# Design review of a minibinder against methylated-DNA--protein-cysteine methyltransferase

The target was methylated-DNA--protein-cysteine methyltransferase. Its binding site was a largely helical surface bordered by loops.

Target sequence: MNTQTEFSQEVLKLIKSIPRGKVITYGDIARLAGHPHGARGVGWLLHSCTKSHNLPWQRVLKSRGALSFPANSHHYLLQKELLEKEDIIIINGHVDLKKYSWDGEP

Starting binder, 77 residues: MSFEDQVLQFGEETWKLSDEEFDKRFAEFLARQKRMLAADPDNKKLKATVEYLAENRETARLIAKIAGADADAEENQ

Computed backbone of the complex, before any changes:
């Protein structure tokens, strides 16, 4: 079996498991999935497969809690709206990871 | 190799490419996914992914670069 198959399956499992009101970064997903240098594929897999796998894409952020898309782009505004509906506070395009970060534990 | 594995691998291989090279690789990748769908037409997840990518080419390029650039910066910390 190859590690790529295990990695994609674990990434999808982790993303589906992010609780409402919590967030995580692309890099932390890759680390938790066992491939700490694999974050590049995580973002692509997430955003290509959101609809097909019903993924909570809004809960996945860039490093330091930055929203994922260019400021005021359509996707940025949608991510912001979805997170605010989950009672997550966004300040200057960032979520406070100390308050809202998920540690991967169910 | 599942289509999800191929999607993930595509992201890892393409995030740093120029727009021109990304577009060439994306067209090849999408054609492969369409052939996979033709061979497995009842795969609803693959169908939804192919339809999304075909309709959202500009967004696909943006996503690849954003996630890849962020991961590269974090790895150098």
């Amino acid at each position: 079996m190859n590690t790529q198959t295990e990695f994609s399956q674990e990434v999808l499992k982790l993303i589906k498991s992010i609780p409402r009101g919590k967030v995580i970064t692309y890099g932390d997903i890759a680390r938790l999935a066992g491939h700490p240098h694999g974050a590049r594929g995580v973002g692509w897999l997430l955003h290509s497969c959101t609809k097909s796998h019903n993924l909570p894409w809004q809960r996945v952020l860039k490093s330091r809690g930055a929203l994922s898309f260019p400021a005021n782009s359509h996707h940025y505004l949608l991510q912001k709206e979805l997170l605010e509906k989950e009672d997550i506070i966004i300040i200057n395009g960032h979520v406070d990871l100390k308050k809202y970060s998920w540690d991967g534990e169910p | 190799m599942s289509f999800e594995d191929q999607v993930l691998q595509f992201g890892e291989e393409t995030w740093k490419l120029s727009d021109e090279e990304f577009d060439k690789r994306f067209a090849e990748f999408l054609a492969r996914q369409k052939r996979m769908l033709a061979a497995d037409p009842d795969n609803k997840k693959l169908k939804a992914t192919v339809e999304y990518l075909a309709e959202n080419r500009e967004t696909a390029r943006l996503i690849a670069k954003i996630a890849g650039a962020d991961a590269d910066a974090e790895e150098n910390q």

The binder's first and third helices made most of the contacts, covering target residues Ala39 to His53 and reaching the target's N-terminal region and the stretch from its Lys62 to His75. All structures and binding outcomes here were computed, not measured. Each candidate was made from the best binder so far, called the baseline, and compared with it.

## Around target Trp44 and His53

The first candidate had glutamine in place of Lys45, a third-helix residue that lay against target Ser52 and His53. The predicted binding call was no change. Glutamine kept both contacts and added a hydrogen bond to that histidine, apparently of little net value, so the baseline stayed.

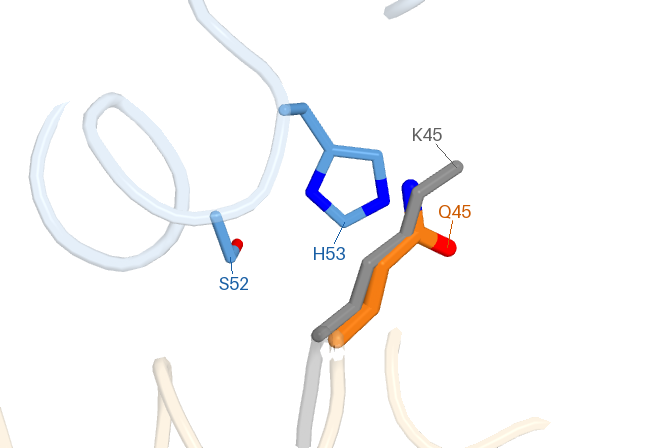
Glutamine in place of Lys45 near target Ser52 and His53, with the old side chain gray, the new one orange and target residues blue. The close-ups each come from a single predicted structure, whose polar contacts are dashed; the discussion ignores those that don't recur across predictions.

Next came leucine in place of Gly11, which grazed target Arg40 and Trp44 from the first helix. Against the baseline, it lost heavily on predicted binding. The complex could not be modelled with confidence, leaving no contacts to explain the loss.

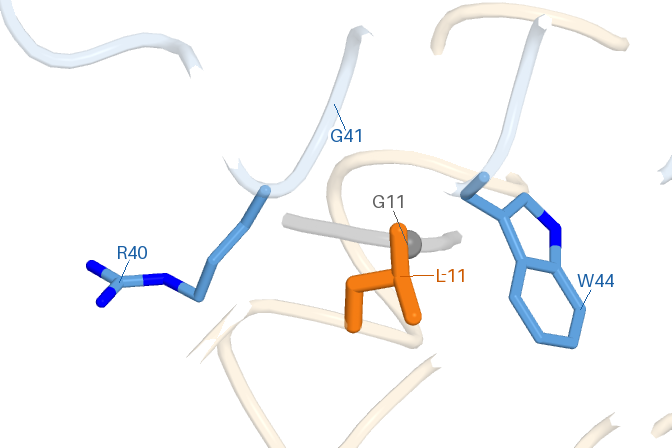
Leucine in place of Gly11, with target Arg40, Gly41 and Trp44.

Another first-helix candidate put methionine in place of both Glu4 and Val7. The glutamate had touched target Leu12 and hydrogen-bonded to His53, while the valine met target Trp44 and Leu45. With these mutations, the binder was expected to bind worse. Both methionines reached target Cys49, but the histidine bond disappeared; the added packing may not have repaid that loss and the cost of ordering flexible side chains.

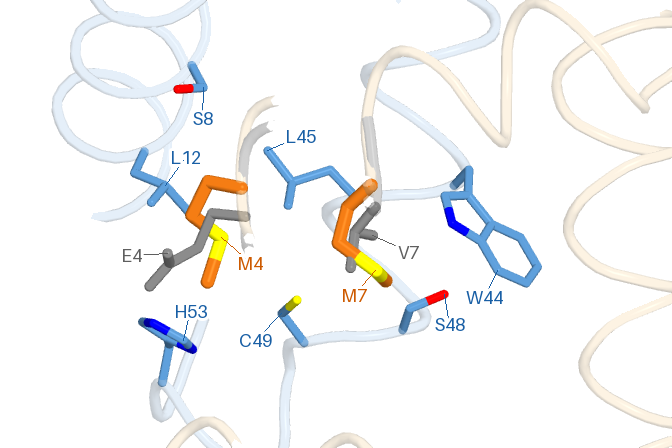
Methionine in place of Glu4 and Val7, with target Leu12, Trp44, Leu45, Cys49 and His53.

Isoleucine in place of Ala60 enlarged a third-helix residue resting on target Trp44. Predicted affinity was compromised. Isoleucine found no new partner, and binder Glu4 and Asp5 lost hydrogen bonds to target His53 and Ser8, respectively. Branching next to the backbone may have fitted poorly here.

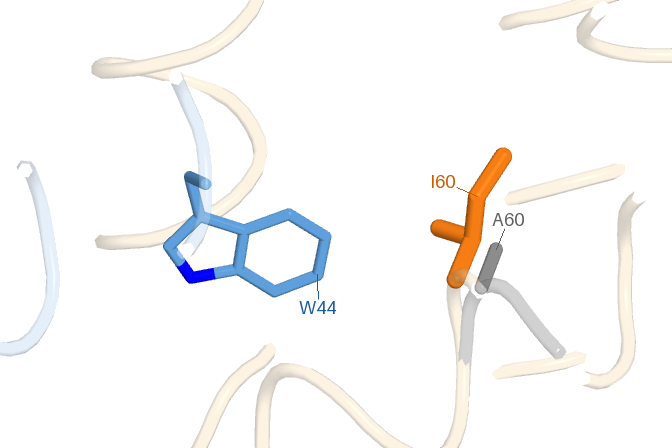
Isoleucine in place of Ala60, with target Trp44.

Isoleucine in place of Phe10 was paired with phenylalanine in place of Leu53. Both original residues touched target Trp44, and the leucine also met Ser48. This variant was modelled as an equally effective binder and was not kept. Both positions retained their partners, while a shift in the binder's placement traded contacts along the first helix.

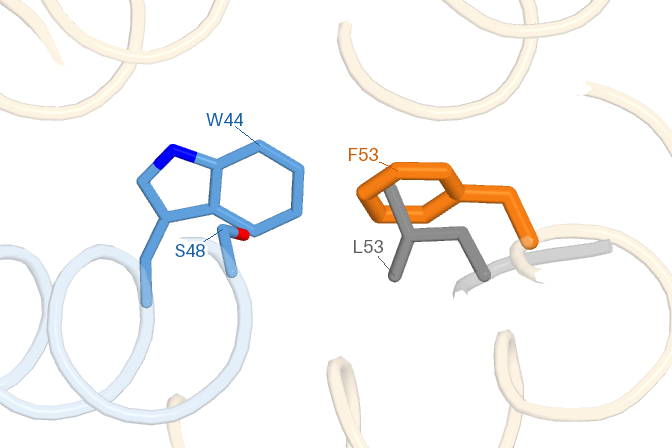
Phenylalanine in place of Leu53, with target Trp44 and Ser48.

Leucine in place of Lys45 came with asparagine in place of Asp70, far apart on the third helix. The lysine had touched target Ser52 and His53; the aspartate had met target Lys62 and hydrogen-bonded to Ser63. Together they sharply reduced computed binding. No reliable bound arrangement emerged, and neither mutation could be blamed alone.

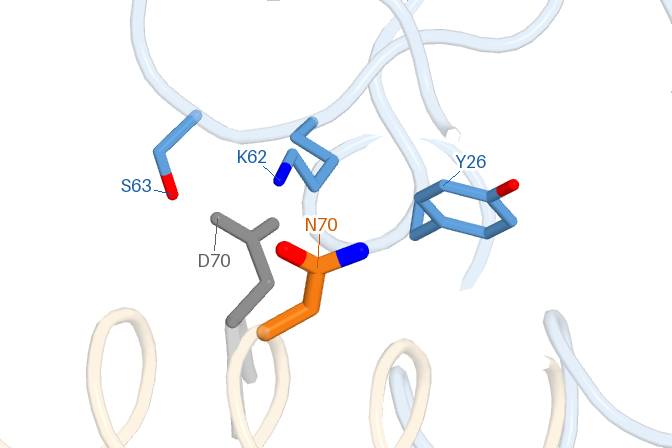
Asparagine in place of Asp70, with target Tyr26, Lys62 and Ser63.

The next candidate had phenylalanine in place of Gly11 and threonine in place of Glu75. The glycine had scarcely reached the target, whereas the glutamate hydrogen-bonded to target His37 and formed a salt bridge with Arg40. The computed call was no change in binding. Phenylalanine settled against target Trp44 and threonine had no lasting contact, so a gain may have offset a loss. Bulk alone therefore seemed not to explain the earlier leucine result.

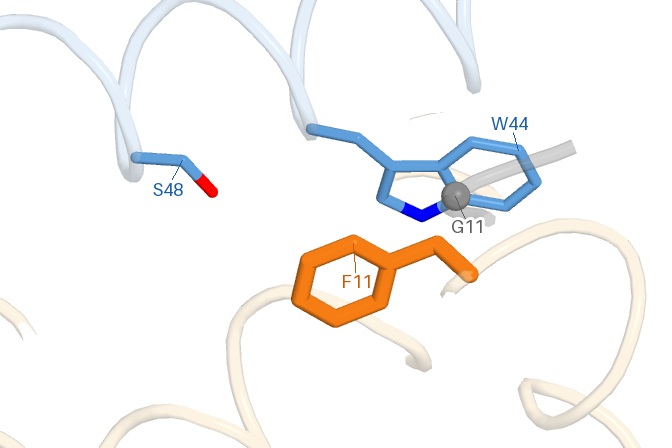
Phenylalanine in place of Gly11, with target Trp44 and Ser48.

## Along the binder's third helix

Phenylalanine in place of Thr49 was combined with leucine in place of Ala60. The threonine had hydrogen-bonded to target Ser52, and the alanine had touched target Trp44. The pair won on predicted binding and replaced the starting design as the baseline. Phenylalanine covered target Ser48 and Cys49, while leucine spanned target Trp44, His47 and Ser48. Broader packing probably outweighed the lost hydrogen bond, though neither mutation was tested alone.

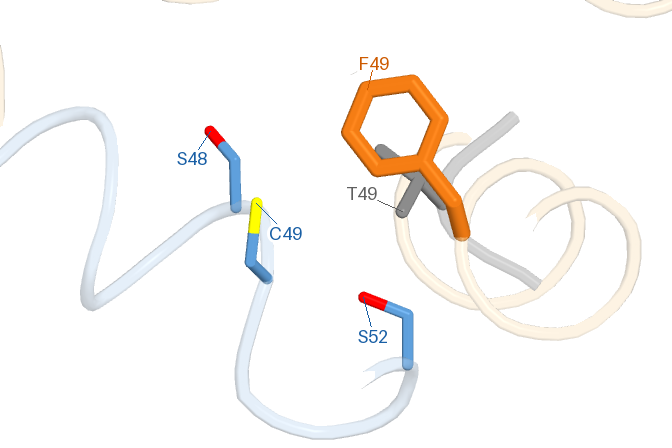
Phenylalanine in place of Thr49, with target Ser48, Cys49 and Ser52.

Glutamine in place of Trp15, a loop residue against target Arg40, accompanied phenylalanine in place of Ile66, which met target Lys62. With both mutations, the binder was expected to bind about equally well. Glutamine kept the arginine contact, phenylalanine only brushed target Lys62 and Ser68, and binder Asp70 lost its hydrogen bonds to target Ser63. The contacts did not explain the tie.

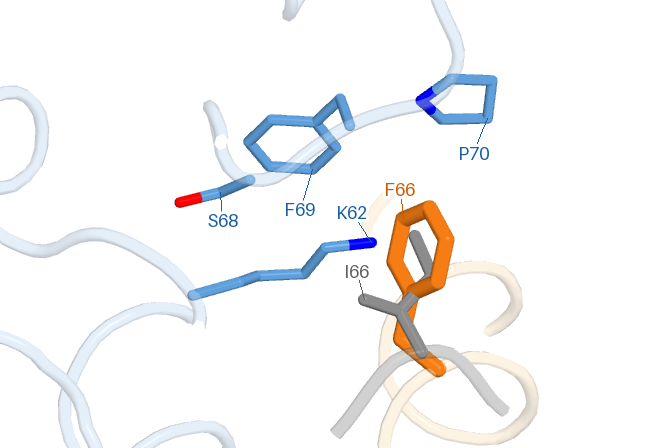
Phenylalanine in place of Ile66, with target Lys62, Ser68, Phe69 and Pro70.

Leucine in place of Thr59 and isoleucine in place of Ala67 changed residues that touched target His75 and Arg40, respectively. Predicted affinity improved, and both mutations were carried forward. Leucine added target Phe69, and isoleucine added target Tyr26 and Gly43. Extending nonpolar side chains toward aromatic rings plausibly accounted for the joint gain.

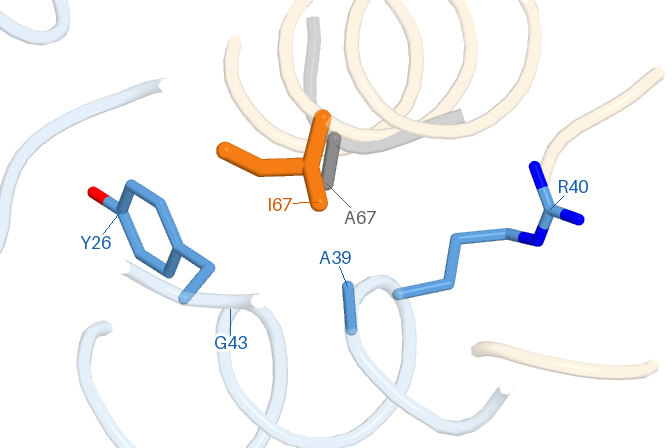
Isoleucine in place of Ala67, with target Tyr26, Ala39, Arg40 and Gly43.

## The target's central helix and its flanks

Alanine in place of Val7 shortened a first-helix residue that by then rested on target Ser48. This variant was predicted to be a far stronger binder and became the baseline. Alanine lay against target Trp44 and Leu45, and binder Phe26 also gained contact with the tryptophan. The smaller, helix-favoring side chain probably let the helices seat more closely.

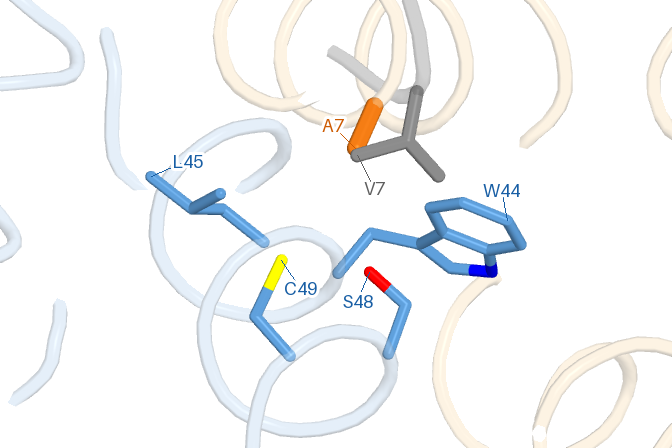
Alanine in place of Val7, with target Trp44, Leu45, Ser48 and Cys49.

Alanine in place of Leu8 was tried with leucine in place of Gly68. The original leucine had contacted target Phe7, Ser8, Gly41 and Leu45, while the glycine skimmed target Arg40. In this binder, the pair greatly reduced predicted binding. Alanine no longer reached target Phe7 or Ser8, the new leucine engaged target Arg40, and binder Glu74 and Glu75 lost polar links to target Arg31 and His37. Lost packing, crowding near Arg40 of the target, or both could have been responsible.

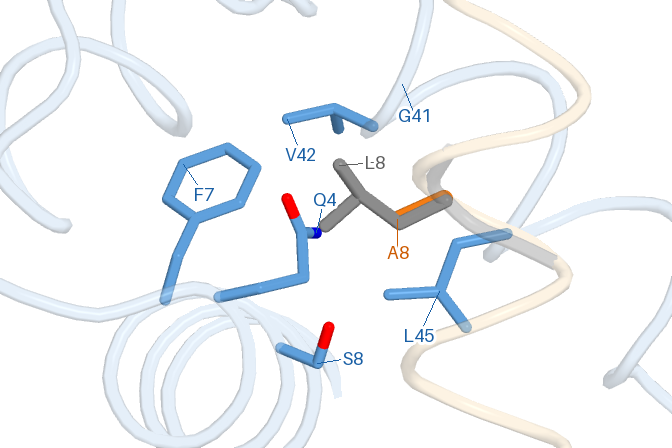
Alanine in place of Leu8, with target Phe7, Ser8, Gly41 and Leu45.

Asparagine in place of Leu62 altered a third-helix residue in glancing contact with target Phe69 and Pro70. The modelled binding call was no change. Asparagine made no persistent contact, suggesting that this position contributed little.

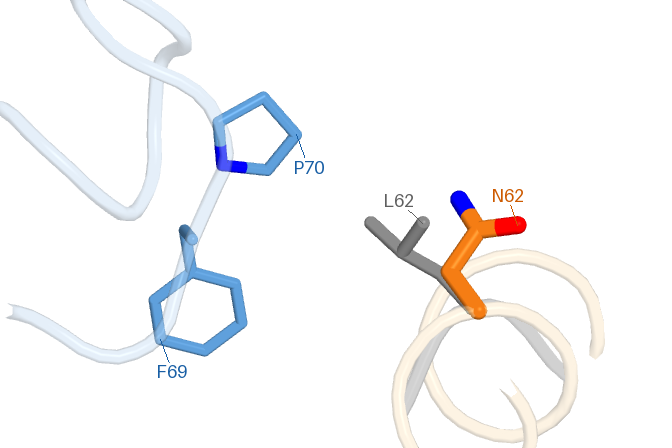
Asparagine in place of Leu62, with target Phe69 and Pro70.

Glutamine in place of Gly11 and phenylalanine in place of Ala64 enlarged two residues that only just reached target Trp44. Against the baseline, the candidate lost on computed binding. Both new side chains met the tryptophan, and glutamine also touched target Arg40 and Gly41, but binder Ala7 lost its packing against target Trp44 and Leu45. The combined bulk may have disturbed that close fit.

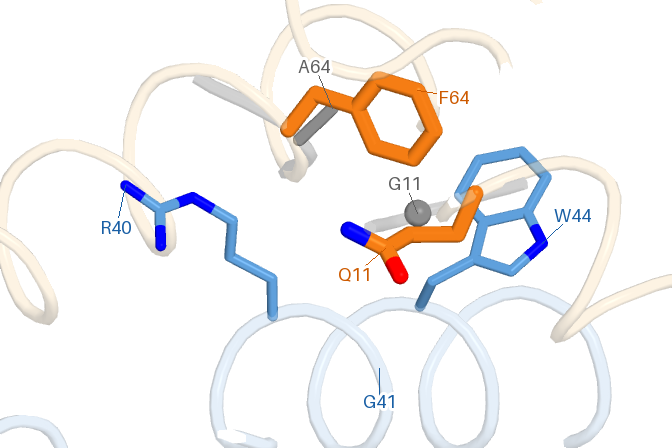
Glutamine in place of Gly11 and phenylalanine in place of Ala64, with target Arg40, Gly41 and Trp44.

Arginine in place of Glu4 came with methionine in place of Leu59. The glutamate had contacted target Leu12 and His53, and the leucine target Phe69 and His75. So mutated, the binder was expected to bind about as well as before. Both positions kept their neighbors, and the hydrogen bond to target His53 vanished, which suggested it was dispensable in this baseline.

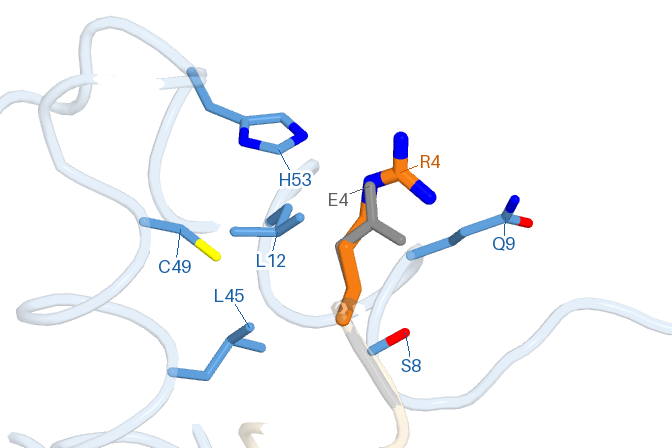
Arginine in place of Glu4, with target residues including Leu12 and His53.

## From target Lys51 across to Tyr26

Phenylalanine in place of Tyr52 removed a hydroxyl from a third-helix ring lying against target Ser48 and Lys51. Predicted affinity was essentially unaltered. Both contacts survived, so the ring appeared sufficient.

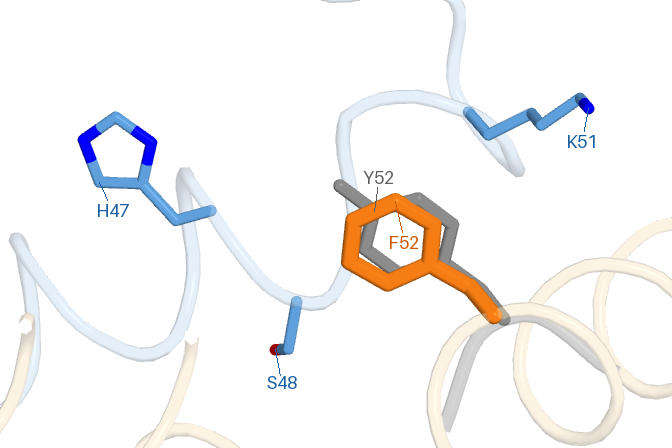
Phenylalanine in place of Tyr52, with target His47, Ser48 and Lys51.

Tryptophan in place of Phe29, which met target Trp44 from the second helix, was paired with leucine in place of Ala71, which touched target Arg40. This variant was modelled as a far weaker binder. Both contacts remained and leucine added target Ala39, but binder Ala7 again lost its packing, and binder Leu60 lost its backbone hydrogen bond to target Trp44. Either larger residue might have unseated the helices.

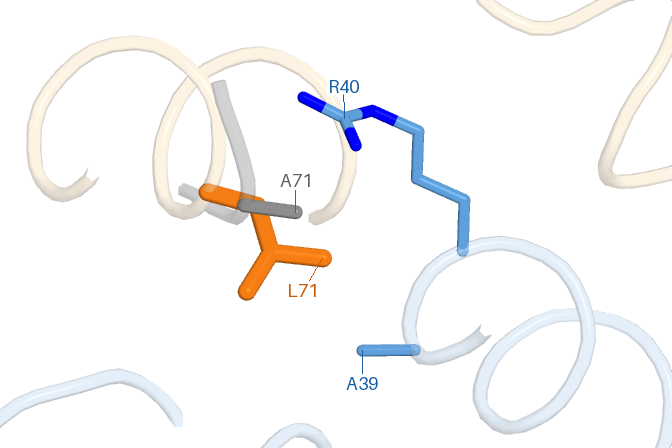
Leucine in place of Ala71, with target Ala39 and Arg40.

Valine in place of Leu60 and alanine in place of Ile67 trimmed two third-helix residues. The leucine had spanned target Trp44, His47 and Ser48, and the isoleucine target Tyr26, Gly43 and Lys62. The pair sharply reduced expected binding. Valine retained only target Trp44 and alanine only target Gly43, so lost packing was the likely cause.

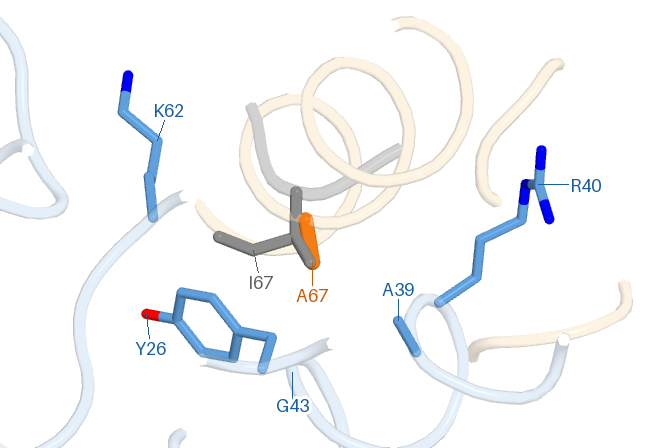
Alanine in place of Ile67, with target Tyr26, Ala39, Arg40, Gly43 and Lys62.

## The whole interface

The best design carried alanine in place of Val7, phenylalanine in place of Thr49, leucine in place of both Thr59 and Ala60, and isoleucine in place of Ala67. It was predicted to bind far better than the starting design, with a confidently modelled interface.

Best binder sequence: MSFEDQALQFGEETWKLSDEEFDKRFAEFLARQKRMLAADPDNKKLKAFVEYLAENRELLRLIAKIIGADADAEENQ

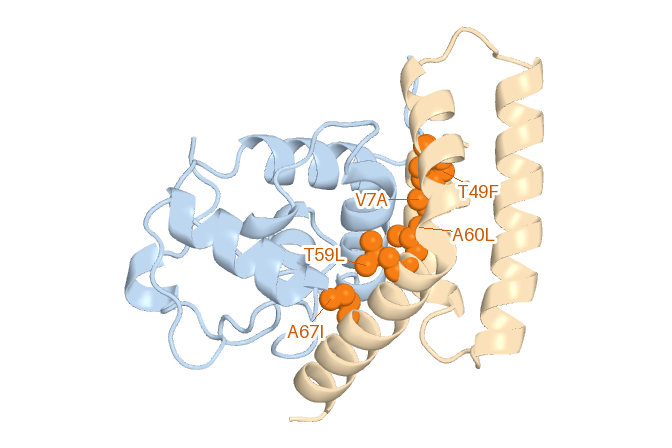
The final complex, with the target pale blue, the binder pale orange and side chains that differ from the start as orange spheres.

The predictions favored a close nonpolar fit around target Trp44, supplied by binder Ala7, Phe10, Phe26, Phe29, Leu60 and Ile63, with binder Leu8 reaching toward target Phe7. A small side chain at binder position 7 was the only gain traced to a single mutation. On the binder's third helix, larger hydrophobic residues were favored as pairs: Phe49 with Leu60, and Leu59 with Ile67.

The favored design also kept an acidic end on that helix. Binder Asp70 hydrogen-bonded to target Ser63, binder Glu74 paired with target Arg31, and binder Asp72 and Glu75 paired with target Arg40, although their separate contributions were not established. Binder positions 45, 52 and 62 each tolerated a single mutation without predicted benefit.

The predictions argued against leucine at binder position 11 and isoleucine at 60. With less certainty about the individual mutations, they also disfavored added bulk at 29, 64, 68 or 71, smaller residues at 8, 60 or 67, methionines at 4 and 7, and leucine at 45 combined with asparagine at 70. Extra contacts did not help when they came at the expense of the fit between binder Ala7 and target Trp44 and Leu45.